# Designing a nanobody against ribosomal protein uL23

The target is large ribosomal subunit protein uL23 from Sulfolobus acidocaldarius: MIIKEFLATEKAVKLIESQNTLTIIVNRNTTKKDIKNEVEKLFSVKVEKINTLITPKGEKKAYVKLKQEYKASDVAHKLGML

The starting binder is this nanobody: EVQLVESGGGLVQPGGSLRLSCAASGFTFDGNNRIHWVRRAPGKGEELVARLTLANGSTYYADSVKGRFTISADISKNTAYLQMNSLRVEDTAVYYCARFLLLPLEDGGYSLRVHWGQGTLVTVSS

This is the structural model for those sequences.
Amino acid sequence: MIIKEFLATEKAVKLIESQNTLTIIVNRNTTKKDIKNEVEKLFSVKVEKINTLITPKGEKKAYVKLKQEYKASDVAHKLGML
Amino acid sequence: EVQLVESGGGLVQPGGSLRLSCAASGFTFDGNNRIHWVRRAPGKGEELVARLTLANGSTYYADSVKGRFTISADISKNTAYLQMNSLRVEDTAVYYCARFLLLPLEDGGYSLRVHWGQGTLVTVSS
Repeated sequence: MIIKEFLATEKAVKLIESQNTLTIIVNRNTTKKDIKNEVEKLFSVKVEKINTLITPKGEKKAYVKLKQEYKASDVAHKLGML
Repeated sequence: EVQLVESGGGLVQPGGSLRLSCAASGFTFDGNNRIHWVRRAPGKGEELVARLTLANGSTYYADSVKGRFTISADISKNTAYLQMNSLRVEDTAVYYCARFLLLPLEDGGYSLRVHWGQGTLVTVSS
């Protein structure tokens, strides 16, 4: 299992609502392909694109945009974020 | 140390029932916890099967298991359960218990930190 955290900062919540995008923390060595596969299977969705950066703590933050047929807000409800 | 230990898996015929247990140690189930059951079938990724939010008792079930599976918890035993009825061959998987812990952040937001169990194998076969 590669996902360490799901973020719900003010920015992360806005991304869910305005850009259909989840924000997650994974290990630094995790690839975009690994993230895509896990998110798609775990939530039964399709991913449009993933952007990543390395945090000051050395973890990888991923912005996972879902295809428009899927709502990131529905994923958040499944996780109990809301 | 936070640990989740699943048990109750085994071999069962189609139409049968099993109850999975998830015993927690290193923390107490409280309102900041969401308990998930996730399954991984051979050759497939993980599927989120069920969630229980302990603060308010709200649940989620995947469409594939609605009406057949029930998630619950006994706080006094620090244990979560997945009751699986009317099992089908396609329910064959390793079932993982996961703790999603709500952590408040200084900026007024929060994160959900994930802890995974070791898994228990359920095989549905005639």

Residues are numbered sequentially along each chain, not by an antibody scheme. The binder's CDR3 pairs with a target strand, with Y110, L112 and V114 making backbone hydrogen bonds to target A8, F6 and K4. CDR1 and CDR2 meet a helix and loop at target H77 to G80, while the framework covers target M1 and the helix bearing L42 and F43.

Each step makes one mutation in the running best. Every structure, gain, loss and neutral effect is computed rather than measured.

## Binder loops near the target's two ends

Problem: Step 1 is G109I in CDR3, where glycine only grazes target A8 and T9. What does a branched side chain do here?

Solution: Predicted affinity falls, and the starting design remains the running best. Isoleucine rests against target T9, but binder H36, L48 and R51 lose contacts along target H77 to L79. The added bulk may shift how the binder sits.

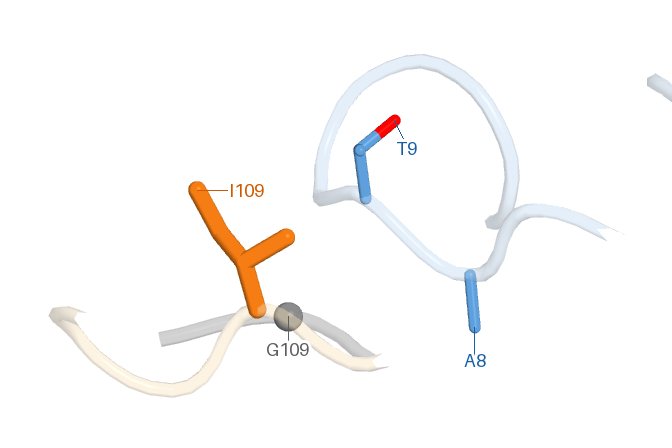
G109I is shown with the old residue in gray, the new one in orange, and target A8 and T9 in blue. In every panel, a dashed line is a polar contact in that particular model; the description keeps to bonds found in a majority of the models.

Problem: Step 2 is L112F. This CDR3 leucine pairs with the backbone of target F6 and touches L79 and M81. How does an aromatic ring compare?

Solution: The mutation is computed to be neutral, so leucine stays. Phenylalanine keeps the backbone bond and the contact with target M81 while exchanging L79 for A8, apparently an even trade.

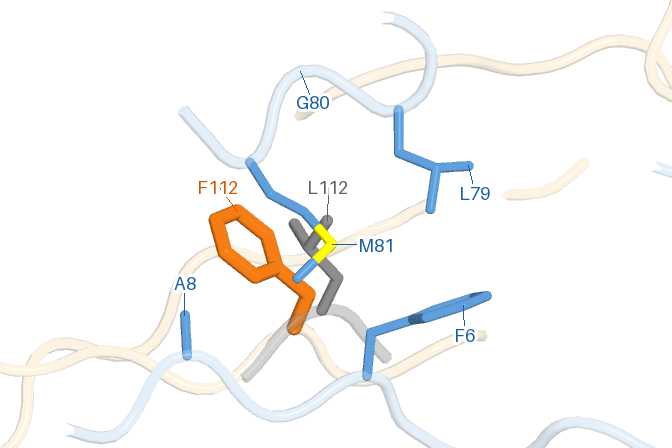
L112F is shown with target F6, A8, L79 and M81.

Problem: Step 3 is N33D in CDR1. The asparagine has no lasting contact with the target. What follows from giving this position a negative charge?

Solution: Predicted affinity rises, and N33D enters the running best. Aspartate makes no lasting contact either, although binder S111 now touches target L7. The contacts do not explain the gain; an effect on loop shape is one possibility.

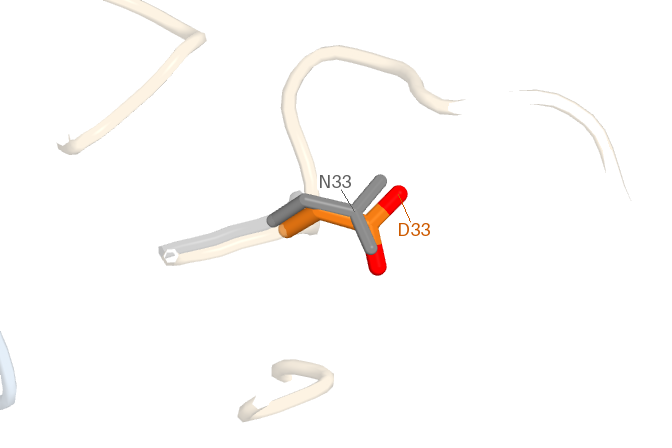
N33D is shown with no target residue close enough to draw.

Problem: Step 4 is D107Y, at a CDR3 aspartate that just brushes target T9. What happens when a ring replaces the charge?

Solution: Predicted affinity is about the same, and aspartate is retained. Tyrosine finds no steady partner on the target, which suggests that this position contributes little directly.

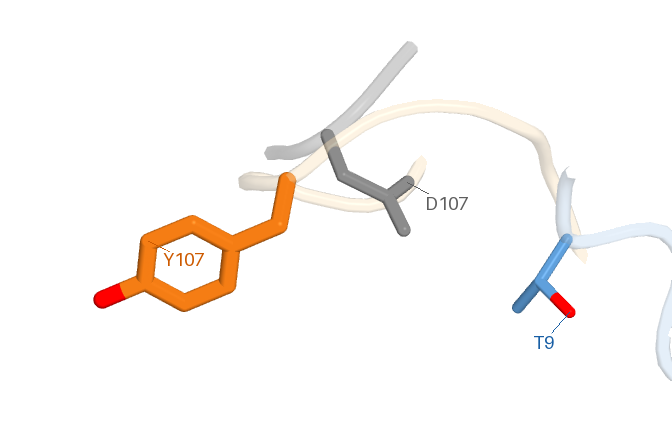
D107Y is shown with target T9.

## The paired strand

Problem: Step 5 is V114I. This CDR3 valine bonds to the backbone of target K4 and lies against K4 and F6. What does one more carbon do?

Solution: The computed effect is neutral, and valine stays. Isoleucine keeps these contacts and reaches target I3, but binder S111 loses target L7 and binder L112 loses target L79. The gains and losses may cancel.

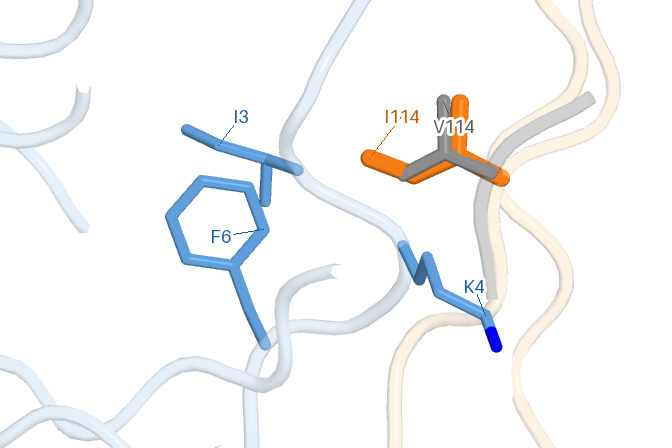
V114I is shown with target I3, K4 and F6.

Problem: Step 6 is S111M, at a CDR3 serine that touches target L7. How does a long, flexible side chain fare?

Solution: Predicted binding hardly changes, so serine remains. Methionine spans target E5 and L7, while binder V38 and L112 lose their contacts with target L42 and L79, respectively. There seems to be room for it, without a net benefit.

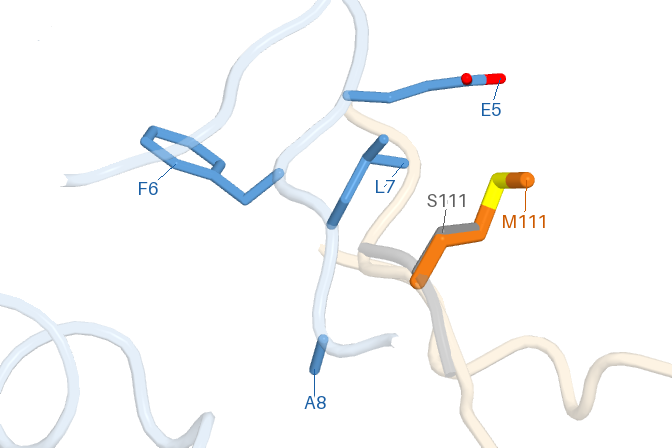
S111M is shown with target E5 through A8.

Problem: Step 7 is L112M. The leucine sits against target L79 and M81, its backbone bonded to F6. What comes of removing its branch?

Solution: Predicted affinity holds level, and the running best is unchanged. Methionine preserves the backbone bond and the contact with target M81 but gives up L79. Together with L112F, this suggests that several hydrophobic shapes serve equally well.

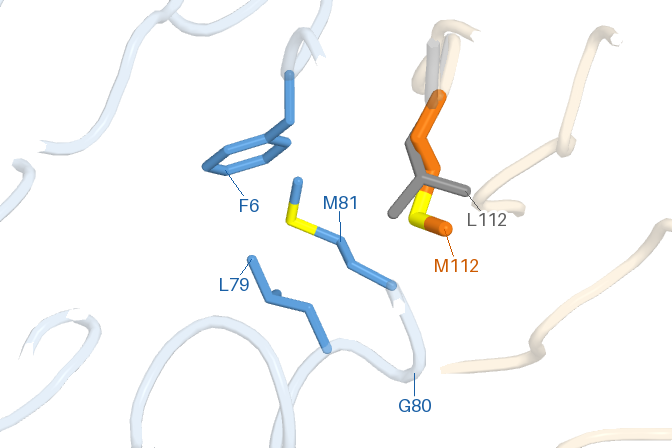
L112M is shown with target F6, L79, G80 and M81.

Problem: Step 8 is Y110F. In the running best, this CDR3 tyrosine meets the target through a backbone bond to A8. Does its hydroxyl matter?

Solution: Removing it is computed to make little difference, and tyrosine is kept. Phenylalanine holds the same bond and leans on target A8 and M81, while binder E46 loses its backbone bond to target L42. The hydroxyl appears dispensable.

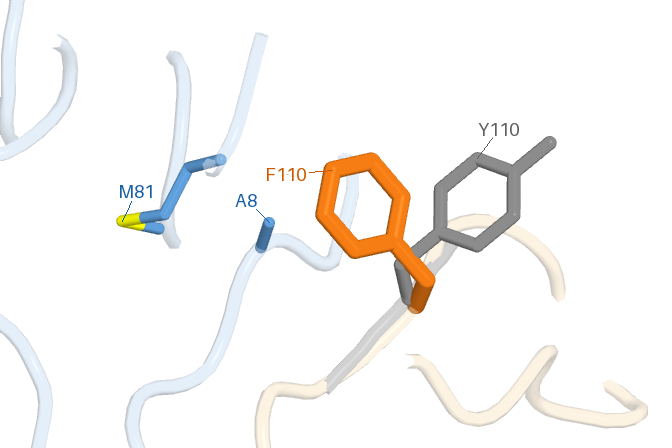
Y110F is shown with target A8 and M81.

## CDR3 on and around the strand

Problem: Step 9 is L105Y. This CDR3 leucine makes only glancing contact with target T9. What does a longer, aromatic side chain do?

Solution: L105Y is predicted to strengthen binding and joins N33D in the running best. Tyrosine lies across target L7 and T9. Binder Y110 also gains a backbone bond to target T9, and binder S111 touches target E5. The broad ring probably covers surface that leucine cannot reach.

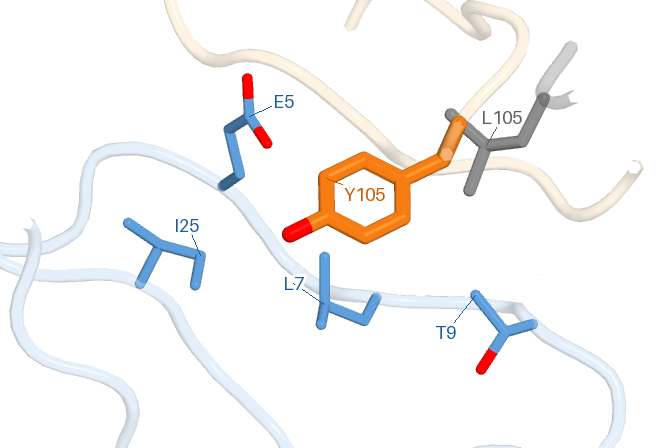
L105Y is shown with target E5, L7, T9 and I25.

Problem: Step 10 is S111H. The serine now contacts target E5 and L7. How does a polar ring fare in its place?

Solution: Predicted affinity falls sharply, so serine stays. Histidine touches both residues and hydrogen bonds to target E5, but binder Y105 loses target L7 and binder H36 loses its bond to the backbone of target L79. Flexible methionine is tolerated in step 6, before Y105 is present, so the rigid ring may be crowding that tyrosine.

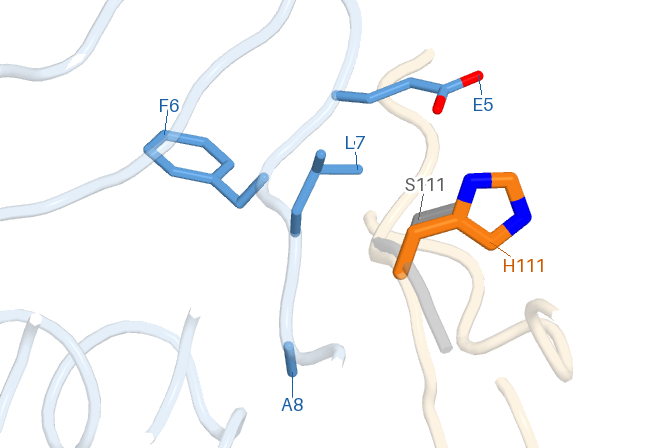
S111H is shown with target E5 through A8.

Problem: Step 11 is F100W. This CDR3 phenylalanine bridges target F6 on the strand and L79 on the helix. What is the effect of a larger ring?

Solution: The mutation is computed to be neutral and is not carried forward. Tryptophan bridges the same pair, while binder V114 loses contact with target F6. Extra ring area alone seems to add little.

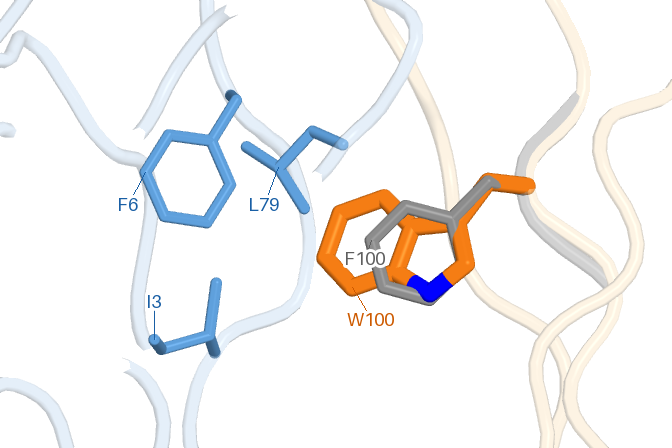
F100W is shown with target I3, F6 and L79.

Problem: Step 12 is R113N. This CDR3 arginine lies along target E5 and forms a salt bridge with it. How does a short, neutral amide compare?

Solution: Asparagine is predicted to weaken binding, and arginine remains. Contact with target E5 survives, but the salt bridge does not. Charge and length change together here, so this step alone cannot say which matters.

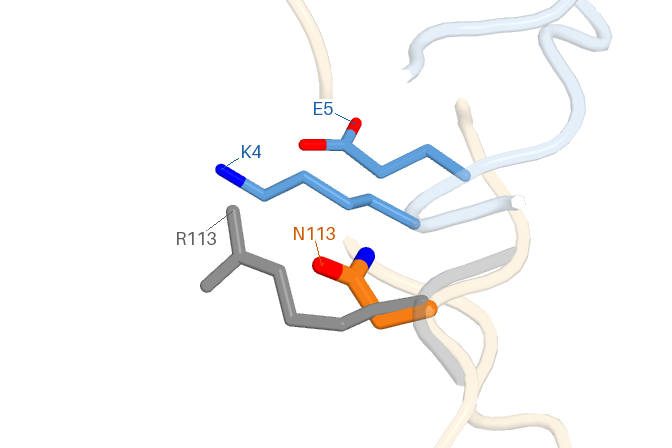
R113N is shown with target K4 and E5.

Problem: Step 13 is G109S, at the CDR3 glycine that now only skims target T9. What does a small polar side chain do?

Solution: The mutation is computed to be unfavorable, so glycine is retained. Serine touches target T9, while binder Y105 loses both target L7 and T9. Since isoleucine also lowers predicted affinity, the loop probably needs glycine's small size or its backbone freedom.

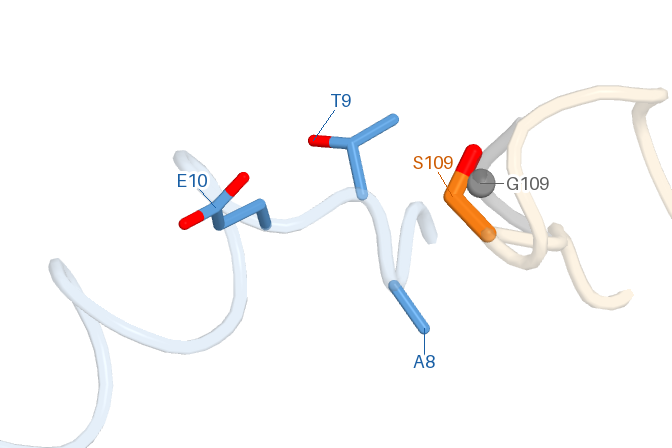
G109S is shown with target A8, T9 and E10.

Problem: Step 14 is F100Y, at the ring between target F6 and L79. What follows from adding a hydroxyl?

Solution: Predicted affinity rises, and the running best now carries N33D/F100Y/L105Y. Tyrosine keeps both contacts, while binder R34 settles against target G80 and binder Y96 against target M1. Those additions also appear with the neutral F100W, and the hydroxyl shows no bond to the target, so the contacts leave the gain unexplained.

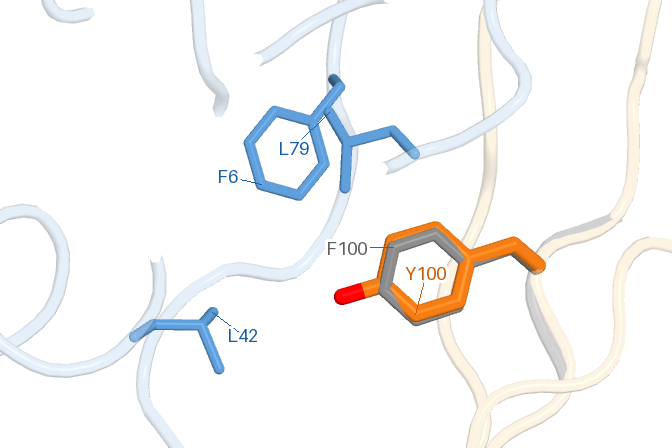
F100Y is shown with target F6, L42 and L79.

Problem: Step 15 repeats V114I, now with binder Y100 and Y105 present. Valine still pairs with target K4 and touches K4 and F6. Does the new setting alter the answer?

Solution: Once again predicted affinity is essentially unchanged, and valine stays. Isoleucine reaches target I3 as before, but binder R34 and S111 pack less closely with target G80 and E5, respectively, perhaps offsetting that contact.

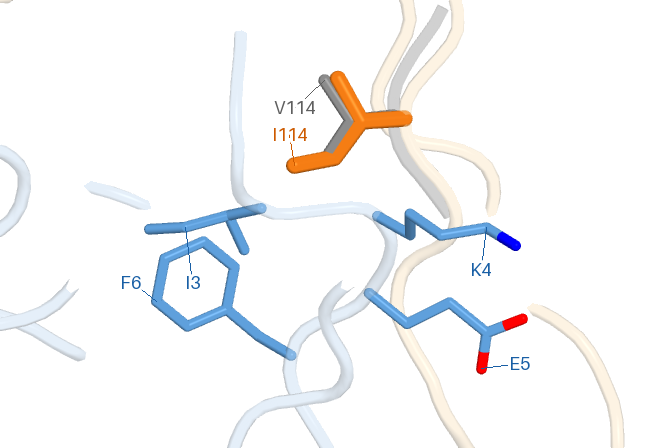
V114I is shown with target I3 through F6.

Problem: Step 16 is Y105I. The tyrosine covers target L7 and T9. How does a branched aliphatic side chain compare?

Solution: Y105I is predicted to weaken binding and is set aside. Isoleucine touches target T9 but not L7, and binder S111 loses its contacts with target E5 and L7. Leucine also misses L7, supporting the idea that the ring's reach matters.

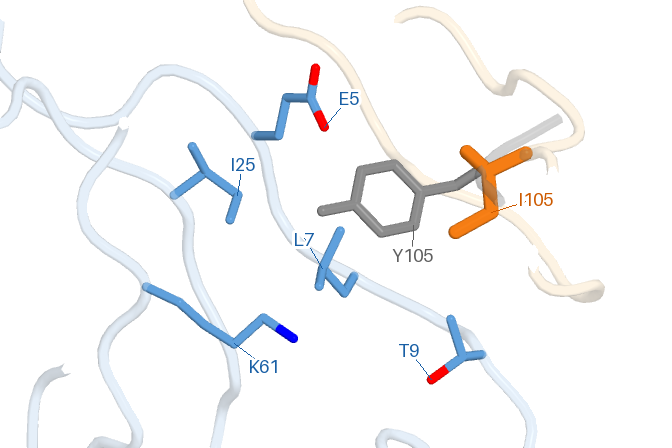
Y105I is shown with target E5, L7, T9, I25 and K61.

Problem: Step 17 is R113Q, at the arginine salt-bridged to target E5. What happens with an amide one carbon longer than asparagine?

Solution: The computed effect is neutral, and the running best keeps arginine. Like asparagine, glutamine touches target E5 without a salt bridge, so lost charge alone cannot explain step 12. Length may matter more, or glutamine may suit a strand better than asparagine does.

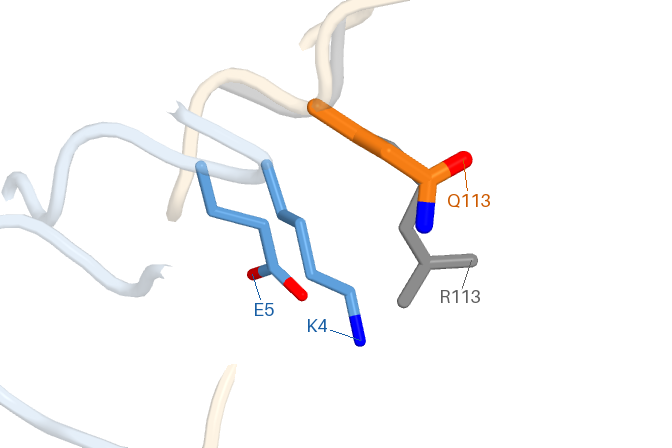
R113Q is shown with target K4 and E5.

## The CDR3 and CDR1 loops

Problem: Step 18 is P104G. This CDR3 proline has no persistent target contact. What comes of swapping the most constrained residue for the most flexible?

Solution: Predicted affinity falls, so proline stays. Glycine makes no persistent contact either. Neighboring Y105 gains a hydrogen bond to target E5 but leaves target L7, which suggests that proline helps position the tyrosine.

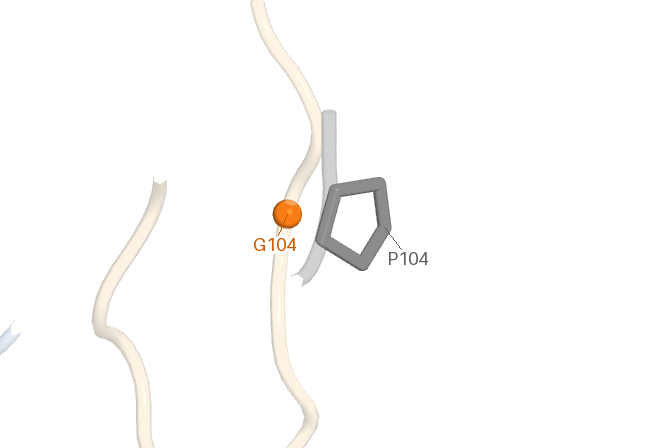
P104G is shown with no target residue close enough to draw.

Problem: Step 19 is R34M. This CDR1 arginine rests against target G80 and hydrogen bonds to its backbone. How does a long, nonpolar side chain fare?

Solution: The mutation is computed to be strongly unfavorable, and arginine is kept. Methionine still touches target G80 but cannot donate the hydrogen bond. A new salt bridge between binder E106 and target K57 does not compensate. The target's backbone here probably needs a polar partner, though arginine's charge may also contribute.

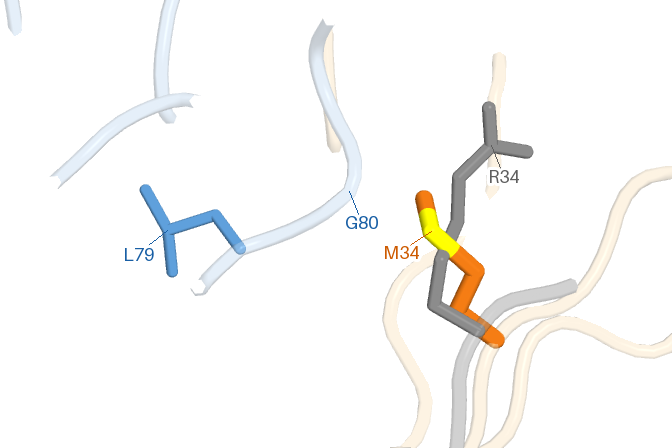
R34M is shown with target L79 and G80.

## The whole interface

The best design overall carries N33D/F100Y/L105Y and is predicted to bind far more strongly than the starting nanobody.

Its sequence is: EVQLVESGGGLVQPGGSLRLSCAASGFTFDGNDRIHWVRRAPGKGEELVARLTLANGSTYYADSVKGRFTISADISKNTAYLQMNSLRVEDTAVYYCARYLLLPYEDGGYSLRVHWGQGTLVTVSS

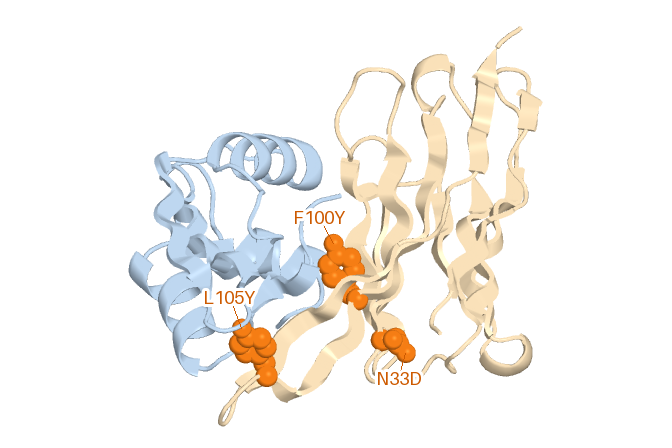
The final complex is shown with the target in pale blue, the binder in pale orange, and the side chains of N33D/F100Y/L105Y as orange spheres.

The predictions favor a binder whose CDR3 pairs with target K4 to T9 through the backbones of positions 110, 112 and 114. Similar hydrophobic or aromatic side chains are interchangeable there. Binder H36, R51 and Y60 hold the region around target K78 and L79, and the framework covers target M1, L42 and F43, although no step tests these binder positions.

Among binder side chains, the predictions favor arginine at 34 to bond with the backbone of target G80, tyrosine at 100 between target F6 and L79, and tyrosine at 105 across target L7 and T9. They also favor aspartate at 33, proline at 104 and glycine at 109, which make little or no contact and may act through loop shape. Position 113 accepts a long polar residue, either arginine or glutamine, and serine suffices at 111.

The mutations to avoid, by the same predictions, are methionine at 34 and histidine at 111 above all, followed by glycine at 104, isoleucine at 105, a side chain at 109 and asparagine at 113. An added local contact often brings no predicted gain when contacts elsewhere on this target are lost.